Side-chain changes in a nanobody against a Pleosporineae AA1-like domain protein

The starting design was a 125-residue nanobody (VHH), modelled against the strands and adjoining loops of an AA1-like domain-containing protein from Pleosporineae. All structures and binding effects described here were computed, and none was measured.

Target sequence: MKFLAAATLFGFAAAAVETVTISNFGYVGVNGYPQISFQLSVDGVSCAADHFTADSLGNKCDNPEWTFDIFEAQGRKIRLHHTVDGVTHTGDFLIRLNGPIPTVLDQIGTSTADLDKITS

Starting design: DVQLVESGGGLVQPGGSLRLSCAASGFTFGIPVMGWFRQAPGKEREFIGAIAWGGGTTYYAVSEKGRFTISRDNSKNTLYLQMNSLRPEDTAVYYCAALVNYLTPSGLPTIKRYWGQGTLVTVSS

Backbone model:
Amino acid sequence: MKFLAAATLFGFAAAAVETVTISNFGYVGVNGYPQISFQLSVDGVSCAADHFTADSLGNKCDNPEWTFDIFEAQGRKIRLHHTVDGVTHTGDFLIRLNGPIPTVLDQIGTSTADLDKITS
Amino acid sequence: DVQLVESGGGLVQPGGSLRLSCAASGFTFGIPVMGWFRQAPGKEREFIGAIAWGGGTTYYAVSEKGRFTISRDNSKNTLYLQMNSLRPEDTAVYYCAALVNYLTPSGLPTIKRYWGQGTLVTVSS
Repeated sequence: MKFLAAATLFGFAAAAVETVTISNFGYVGVNGYPQISFQLSVDGVSCAADHFTADSLGNKCDNPEWTFDIFEAQGRKIRLHHTVDGVTHTGDFLIRLNGPIPTVLDQIGTSTADLDKITS
Repeated sequence: DVQLVESGGGLVQPGGSLRLSCAASGFTFGIPVMGWFRQAPGKEREFIGAIAWGGGTTYYAVSEKGRFTISRDNSKNTLYLQMNSLRPEDTAVYYCAALVNYLTPSGLPTIKRYWGQGTLVTVSS
């Protein structure tokens, strides 16, 4: 009946744009340098960086398929890279932060974007 | 495992004073920030104040300025909250919080937030 999902589920899924949510983003600057951490909605991936400046590229996550770039001093502008079989898809994320003091900030809600650009 | 244990809560009359303590244990790395929060019945958790590692800068919520004092004894890894001129509206569960340096199993340096279980302060005649 209904729907072609059973016919080409794998092929259809391979053509779909990957949507990722960044959650639990935290920023700490009390030690005189920035530290951030966050989680991805995919595969339980965690990411972190410290001692970065604006335009920090190629930061690591705990899964080598994933890296990220930072374009803002508190980490509020993130470009996420996912590389599978030599092909890299990217998406840009804006992180909303608030907190009790200026050097300790937590994400408000979550940030979701599609990885709809190919960079390799 | 990291633990934060609050103590010093109880019943106090209006105008009275109370000193809360929060002992931190079980950490391997430093504790950059410790702070106090409270939650009154039916309300959201409210920030009181925080102190940076090494007894450095303290930060207070504007509403608590002048009545509450935060201090830290680094030799005992203990955070204190001195509360004076207590009012019935100060009745709440008081929570200690800490940001603790942590290294993930994969070696990723990060910070984890920990909360104590809370200590009840009741201001009533």

Residues are numbered sequentially along each chain, without an antibody numbering scheme. The binder's V33, in CDR1, lay against target V30 and V104. Its framework residue F47 covered target P100 and I101, and Y59 in CDR2 also met I101. From CDR3, L99 rested on target V104, L108 on target C47 and A48, and I111 on target V28 and Q35. In the same loop, T110 hydrogen-bonded to target S37 and R113 formed a salt bridge with target D106. Each candidate was compared with the parent sequence, meaning the best design up to that point.

The first candidate, V33L in CDR1, ranked about the same as the starting design. Leucine touched target V30 and V104, just as valine had. Elsewhere, binder L99 picked up target V28 while binder T110 lost its hydrogen bond to target S37. The extra carbon brought no evident net benefit, and valine stayed.

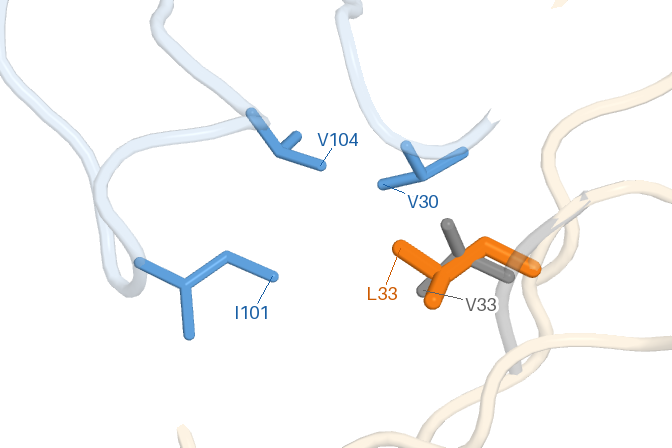
V33L beside target V30, I101 and V104, with the old side chain in gray, the new one in orange and target residues in blue. Throughout, dashed lines are the polar contacts of just the one model drawn; only those that persist from model to model count as bonds in the text.

L108P, in CDR3, was predicted to impair binding and was dropped. Leucine had lain across target C47 and A48, whereas the proline candidate could not be placed reliably on the target. Proline has less reach and restricts the backbone, so either lost packing or an altered loop shape could have been responsible.

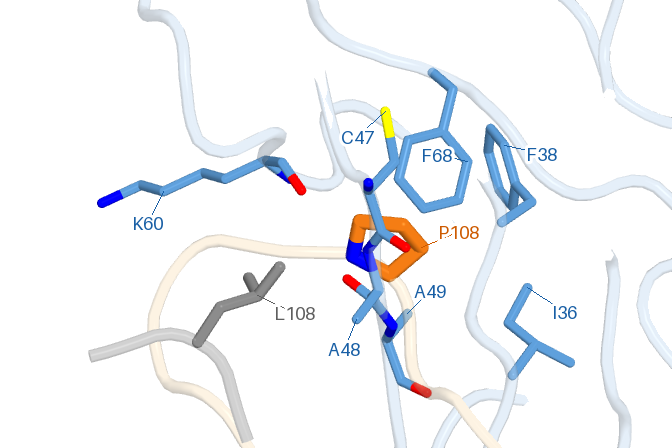
L108P laid onto the parent's pose, near target C47, A48 and K60.

R113Y, farther along CDR3, underperformed in silico. Arginine had paired with the negative charge of target D106, and with tyrosine no dependable binding arrangement emerged. Tyrosine can donate a hydrogen bond but carries no positive charge, which suggested that the salt bridge mattered.

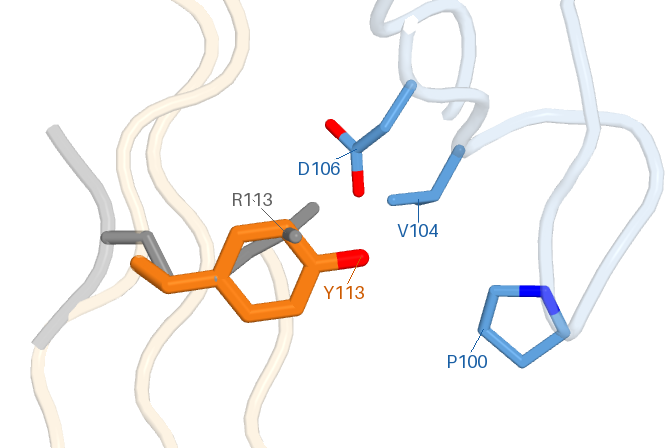
R113Y laid onto the parent's pose, near target P100, V104 and D106.

R113G, at the same position, also ranked worse and left the binding geometry uncertain. Glycine removed the side chain that had reached target D106 and may have loosened the loop. Since a large and a tiny neutral residue both fell short, lost charge was the simplest shared explanation. Arginine was retained.

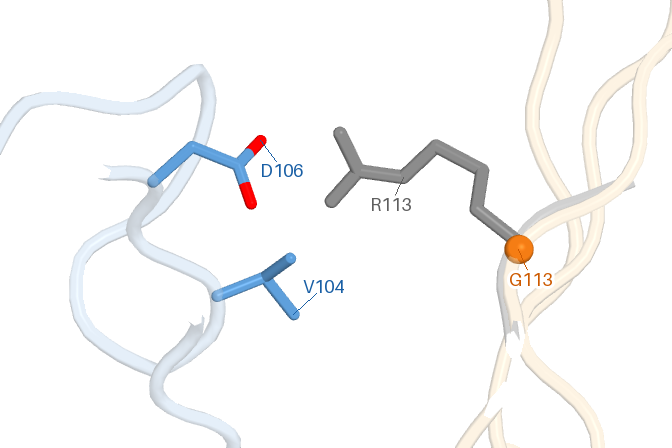
R113G laid onto the parent's pose, near target V104 and D106.

L99K, near the start of CDR3, was predicted to improve binding by a large margin. Leucine had touched only target V104. Lysine kept that contact, added target V28, hydrogen-bonded to the backbone of target L105 and formed a salt bridge with target D106. It probably suited the site because its hydrocarbon stem could lie along the valines while its charged tip reached polar partners beyond them.

The surrounding contacts shifted too. Binder P32 gained a backbone hydrogen bond to target N31 and binder L108 reached target C61 and D62, although the hydrogen bond from binder T110 to target S37 disappeared. L99K became part of the parent sequence.

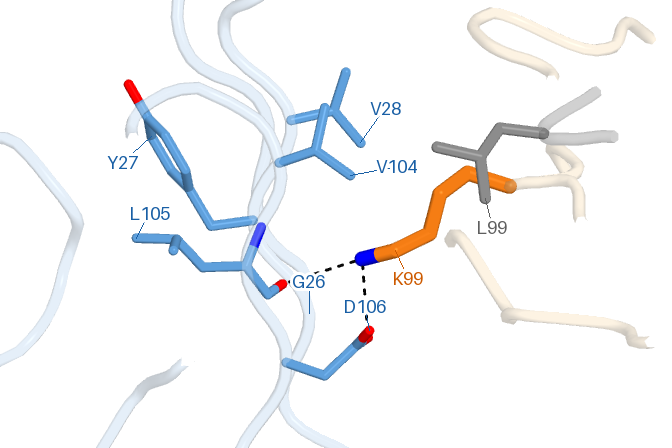
L99K among target V28, V104, L105 and D106.

Changing that lysine again, with K99P, was computed to be strongly unfavorable. No trustworthy model of the complex resulted. Proline could supply neither lysine's reach across target V28 and V104 nor its bonds to target L105 and D106, and it may also have distorted the base of CDR3. Lysine stayed.

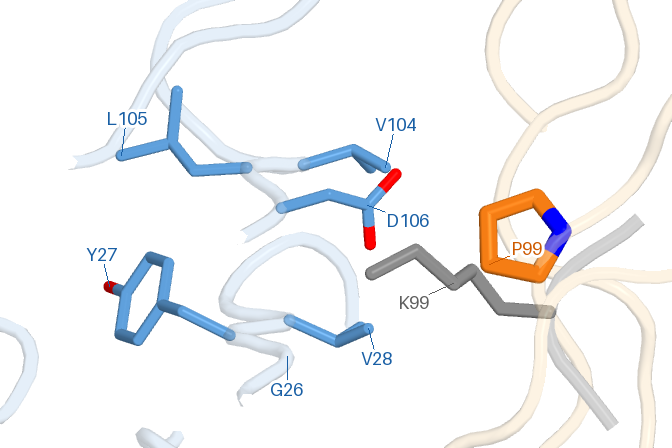
K99P among target V28, V104, L105 and D106.

I111M, in CDR3, was computed to be roughly neutral and was not adopted. Isoleucine had contacted target G26, V28 and Q35, with a backbone hydrogen bond to target S37. Methionine preserved all of this and extended to target Y27 and I36, but binder K99 lost its bond to the target L105 backbone. The wider contact may have been offset by that loss or by the cost of ordering a more flexible side chain.

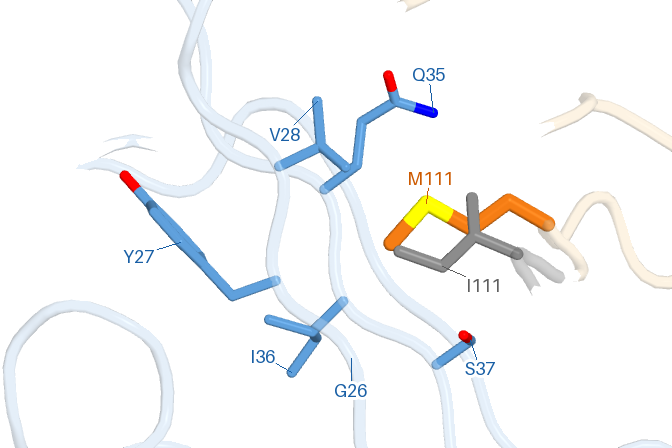
I111M beside target G26, Y27, V28, Q35, I36 and S37.

R113Y, repeated in the parent sequence carrying K99, ranked far worse and was rejected. The change removed arginine's salt bridge to target D106, and the nanobody again had no well-defined placement. Lysine at binder position 99 apparently could not stand in for R113, even though both had engaged the same aspartate.

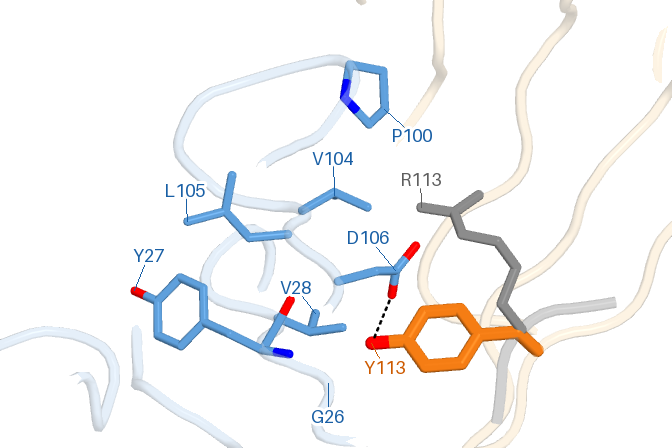
R113Y near target V28, P100, V104 and D106.

S106R, in CDR3, left the ranking essentially unchanged. The binder's serine had only grazed target D62. Arginine settled against that residue and binder T104 gained a hydrogen bond to it, while binder K99 lost its bond to target L105. No new salt bridge appeared, so merely placing a positive charge near an aspartate did not seem to be enough. Serine was kept.

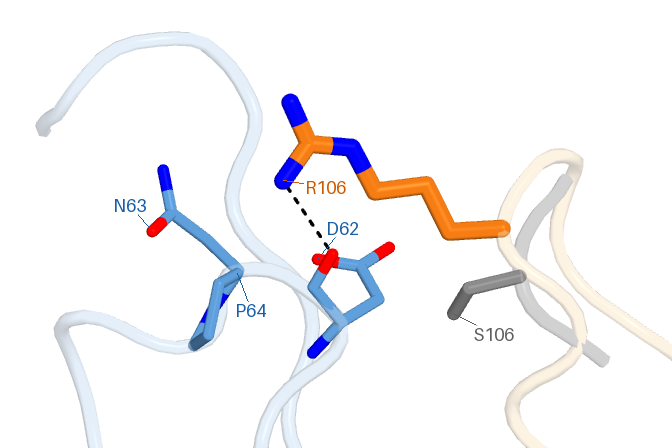
S106R beside target D62, N63 and P64.

V33I was expected to hurt binding and was set aside. In this parent sequence, valine contacted target V28 and V104. Isoleucine contacted target V30 and V104 instead, and the neighboring binder P32 lost its backbone hydrogen bond to target N31. Leucine had been tolerated earlier, so size alone was an unlikely cause. Isoleucine's shape, or the altered fit after L99K, may have left CDR1 less well seated.

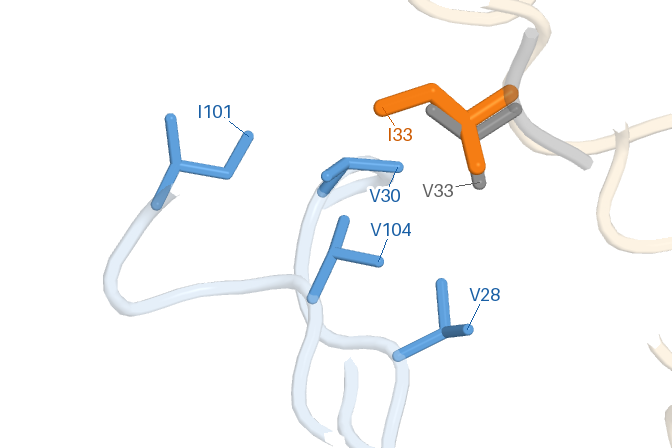
V33I among target V28, V30, I101 and V104.

The CDR3 change T104S made no appreciable difference in silico. Threonine had been in marginal contact with target S46 and D62, and serine brushed only D62. The missing methyl group seemed to matter little at this edge of the interface, and the parent sequence stood.

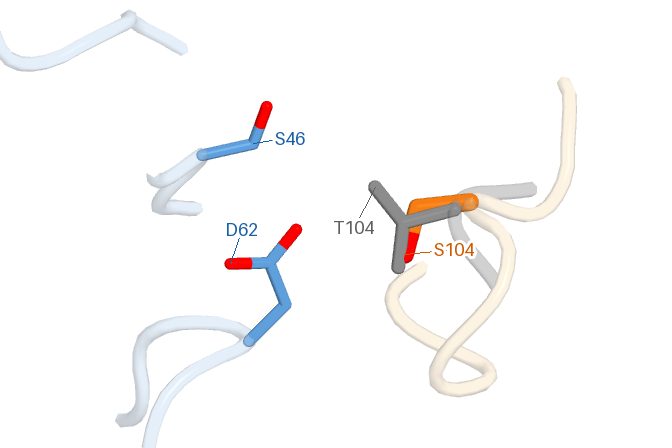
T104S near target S46 and D62.

K112S, also in CDR3, was predicted to impair binding severely. Lysine had made no consistent contact with the target, yet the serine candidate yielded no reliable complex. The contacts did not explain this result. Lysine, which was retained, may have supported the shape or charge of the loop between binder I111 and R113.

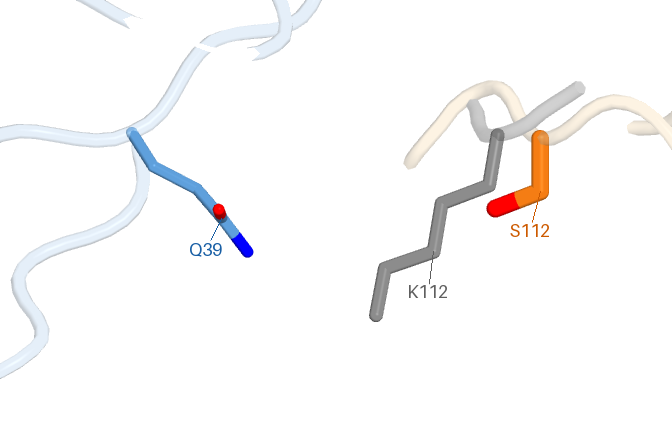
K112S shown with target Q39.

In CDR2, A52L underperformed in silico and was not kept. Alanine and leucine both rested on target V30, so the larger side chain found no new partner, and binder P32 lost its backbone hydrogen bond to target N31. The same loss had accompanied V33I, suggesting that added bulk near target V30 could disturb the adjacent backbone contact.

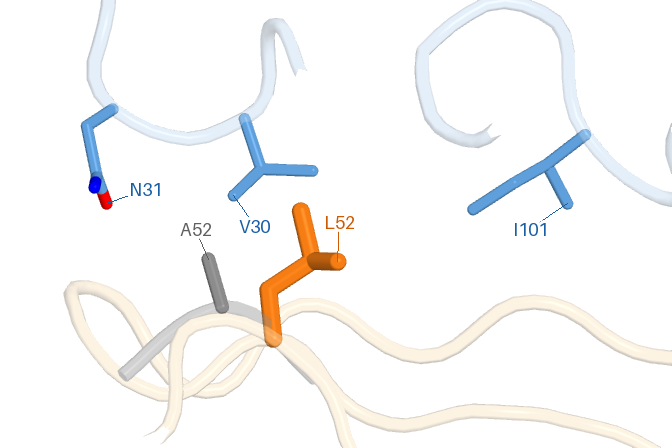
A52L beside target V30, N31 and I101.

T110L, in CDR3, outperformed the parent sequence in silico. By this stage threonine lay against target S37 without the hydrogen bond it had made in the starting design. Leucine kept the contact and also reached target S46. Exchanging an apparently underused hydroxyl for a longer nonpolar side chain probably covered this strand surface better, even though both partners were serines. T110L was carried forward with L99K.

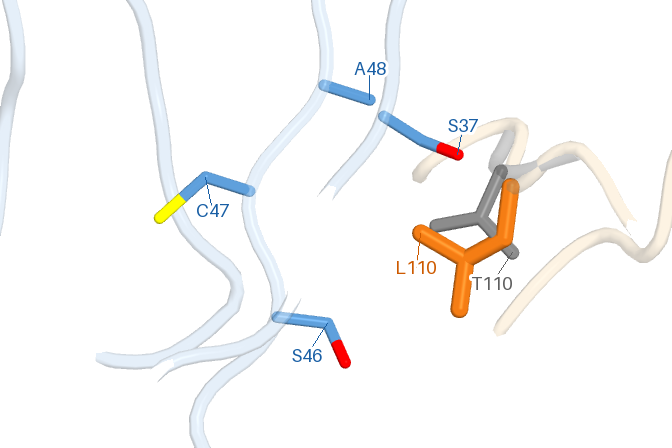
T110L beside target S37, S46, C47 and A48.

Next door, I111V ranked worse than the updated parent sequence. Valine retained isoleucine's contacts with target V28, Q35 and I36, along with the backbone hydrogen bond to target S37. The unchanged partners offered no explanation, though a side chain shorter by one carbon may have filled the same space less snugly.

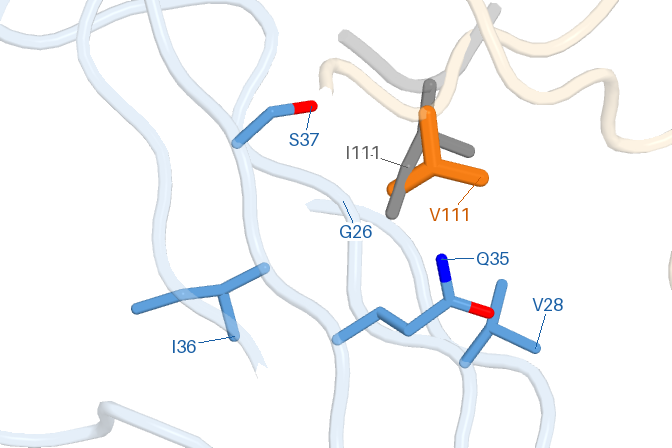
I111V beside target V28, Q35, I36 and S37.

I111H was likewise computed to be unfavorable. Histidine kept isoleucine's contacts, added target G26 and Y27, and hydrogen-bonded to the G26 backbone, while binder K99 lost its bond to target L105. That bond had also vanished with I111M and S106R at no net cost, so the penalty more plausibly came from burying a polar ring beside target V28. Isoleucine remained in place.

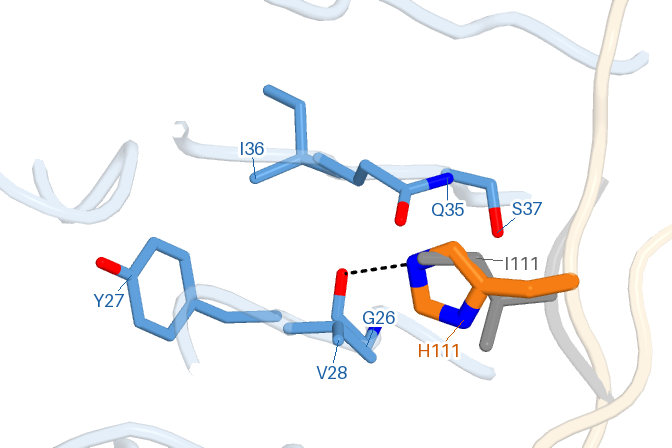
I111H among target G26, Y27, V28, Q35, I36 and S37.

P32L, in CDR1, was expected to help binding. Proline had contributed a backbone hydrogen bond to target N31. Leucine preserved it and added side-chain contact with target V28, while binder I111 gained contact with target Y27. Fuller nonpolar coverage around V28 was a likely reason, although release of proline's backbone constraint may have contributed. P32L joined the parent sequence.

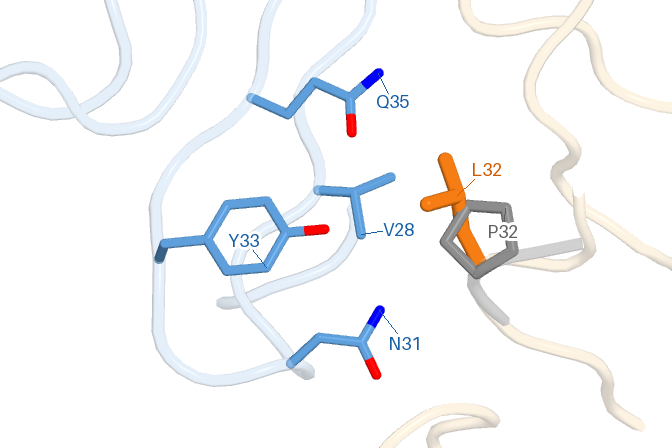
P32L beside target V28, N31, Y33 and Q35.

G54A, in CDR2, ranked about level with the parent sequence. Glycine had made a backbone hydrogen bond to target N31, whereas alanine only skimmed that residue. This particular bond seemed to contribute little on balance, and the change was not taken up.

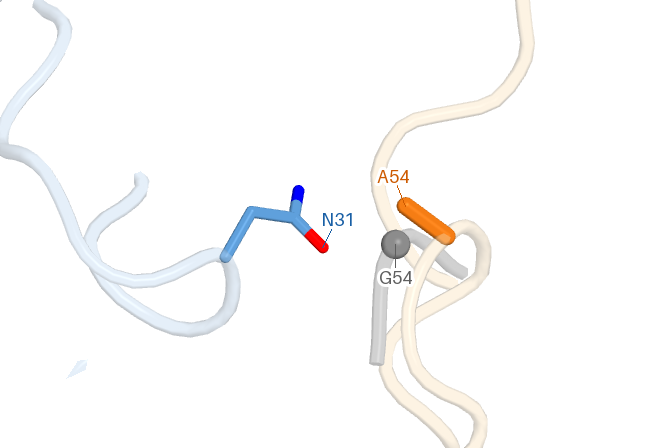
G54A beside target N31.

The best design overall combined P32L, L99K and T110L. It ranked far better than the starting design, and its interface was predicted with confidence.

Final design: DVQLVESGGGLVQPGGSLRLSCAASGFTFGILVMGWFRQAPGKEREFIGAIAWGGGTTYYAVSEKGRFTISRDNSKNTLYLQMNSLRPEDTAVYYCAAKVNYLTPSGLPLIKRYWGQGTLVTVSS

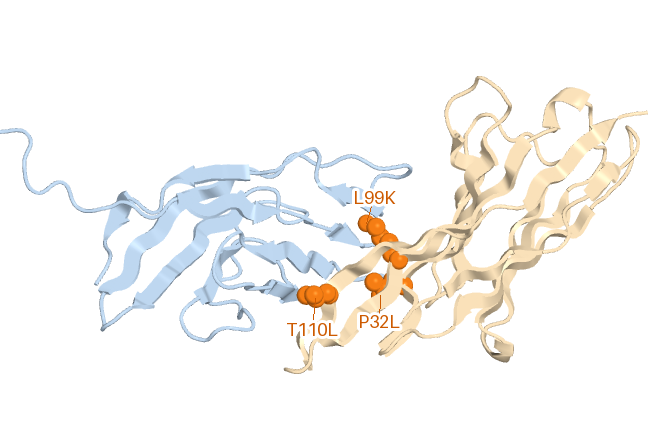
The whole final complex, with the target in pale blue, the binder in pale orange and the side chains changed by P32L, L99K and T110L as orange spheres.

Taken together, the predictions favored a binder that brought positive charge to target D106 from both K99 and R113, with nonpolar packing nearby. They preferred leucine at binder position 32 against target V28, and leucine at 110 across target S37 and S46. Binder position 111 called for a nonpolar side chain larger than valine, with isoleucine and methionine about equal. Binder L108 covered target S46 through A48, while the compact V33 and A52 suited the area around target V30, leaving binder residue 32 its backbone bond to target N31. The binder's aromatic F37, F47 and Y59 covered the target loop at P100 and I101, though no candidate tested them.

The predictions disfavored proline at binder positions 99 and 108, tyrosine or glycine at 113, isoleucine at 33, leucine at 52, and valine or histidine at 111. They also favored keeping K112 despite its lack of a steady partner. The changes tried at binder positions 54, 104 and 106 were tolerated without gain, and extra contacts appeared to help only when the side chain's shape and polarity suited the surface beneath it.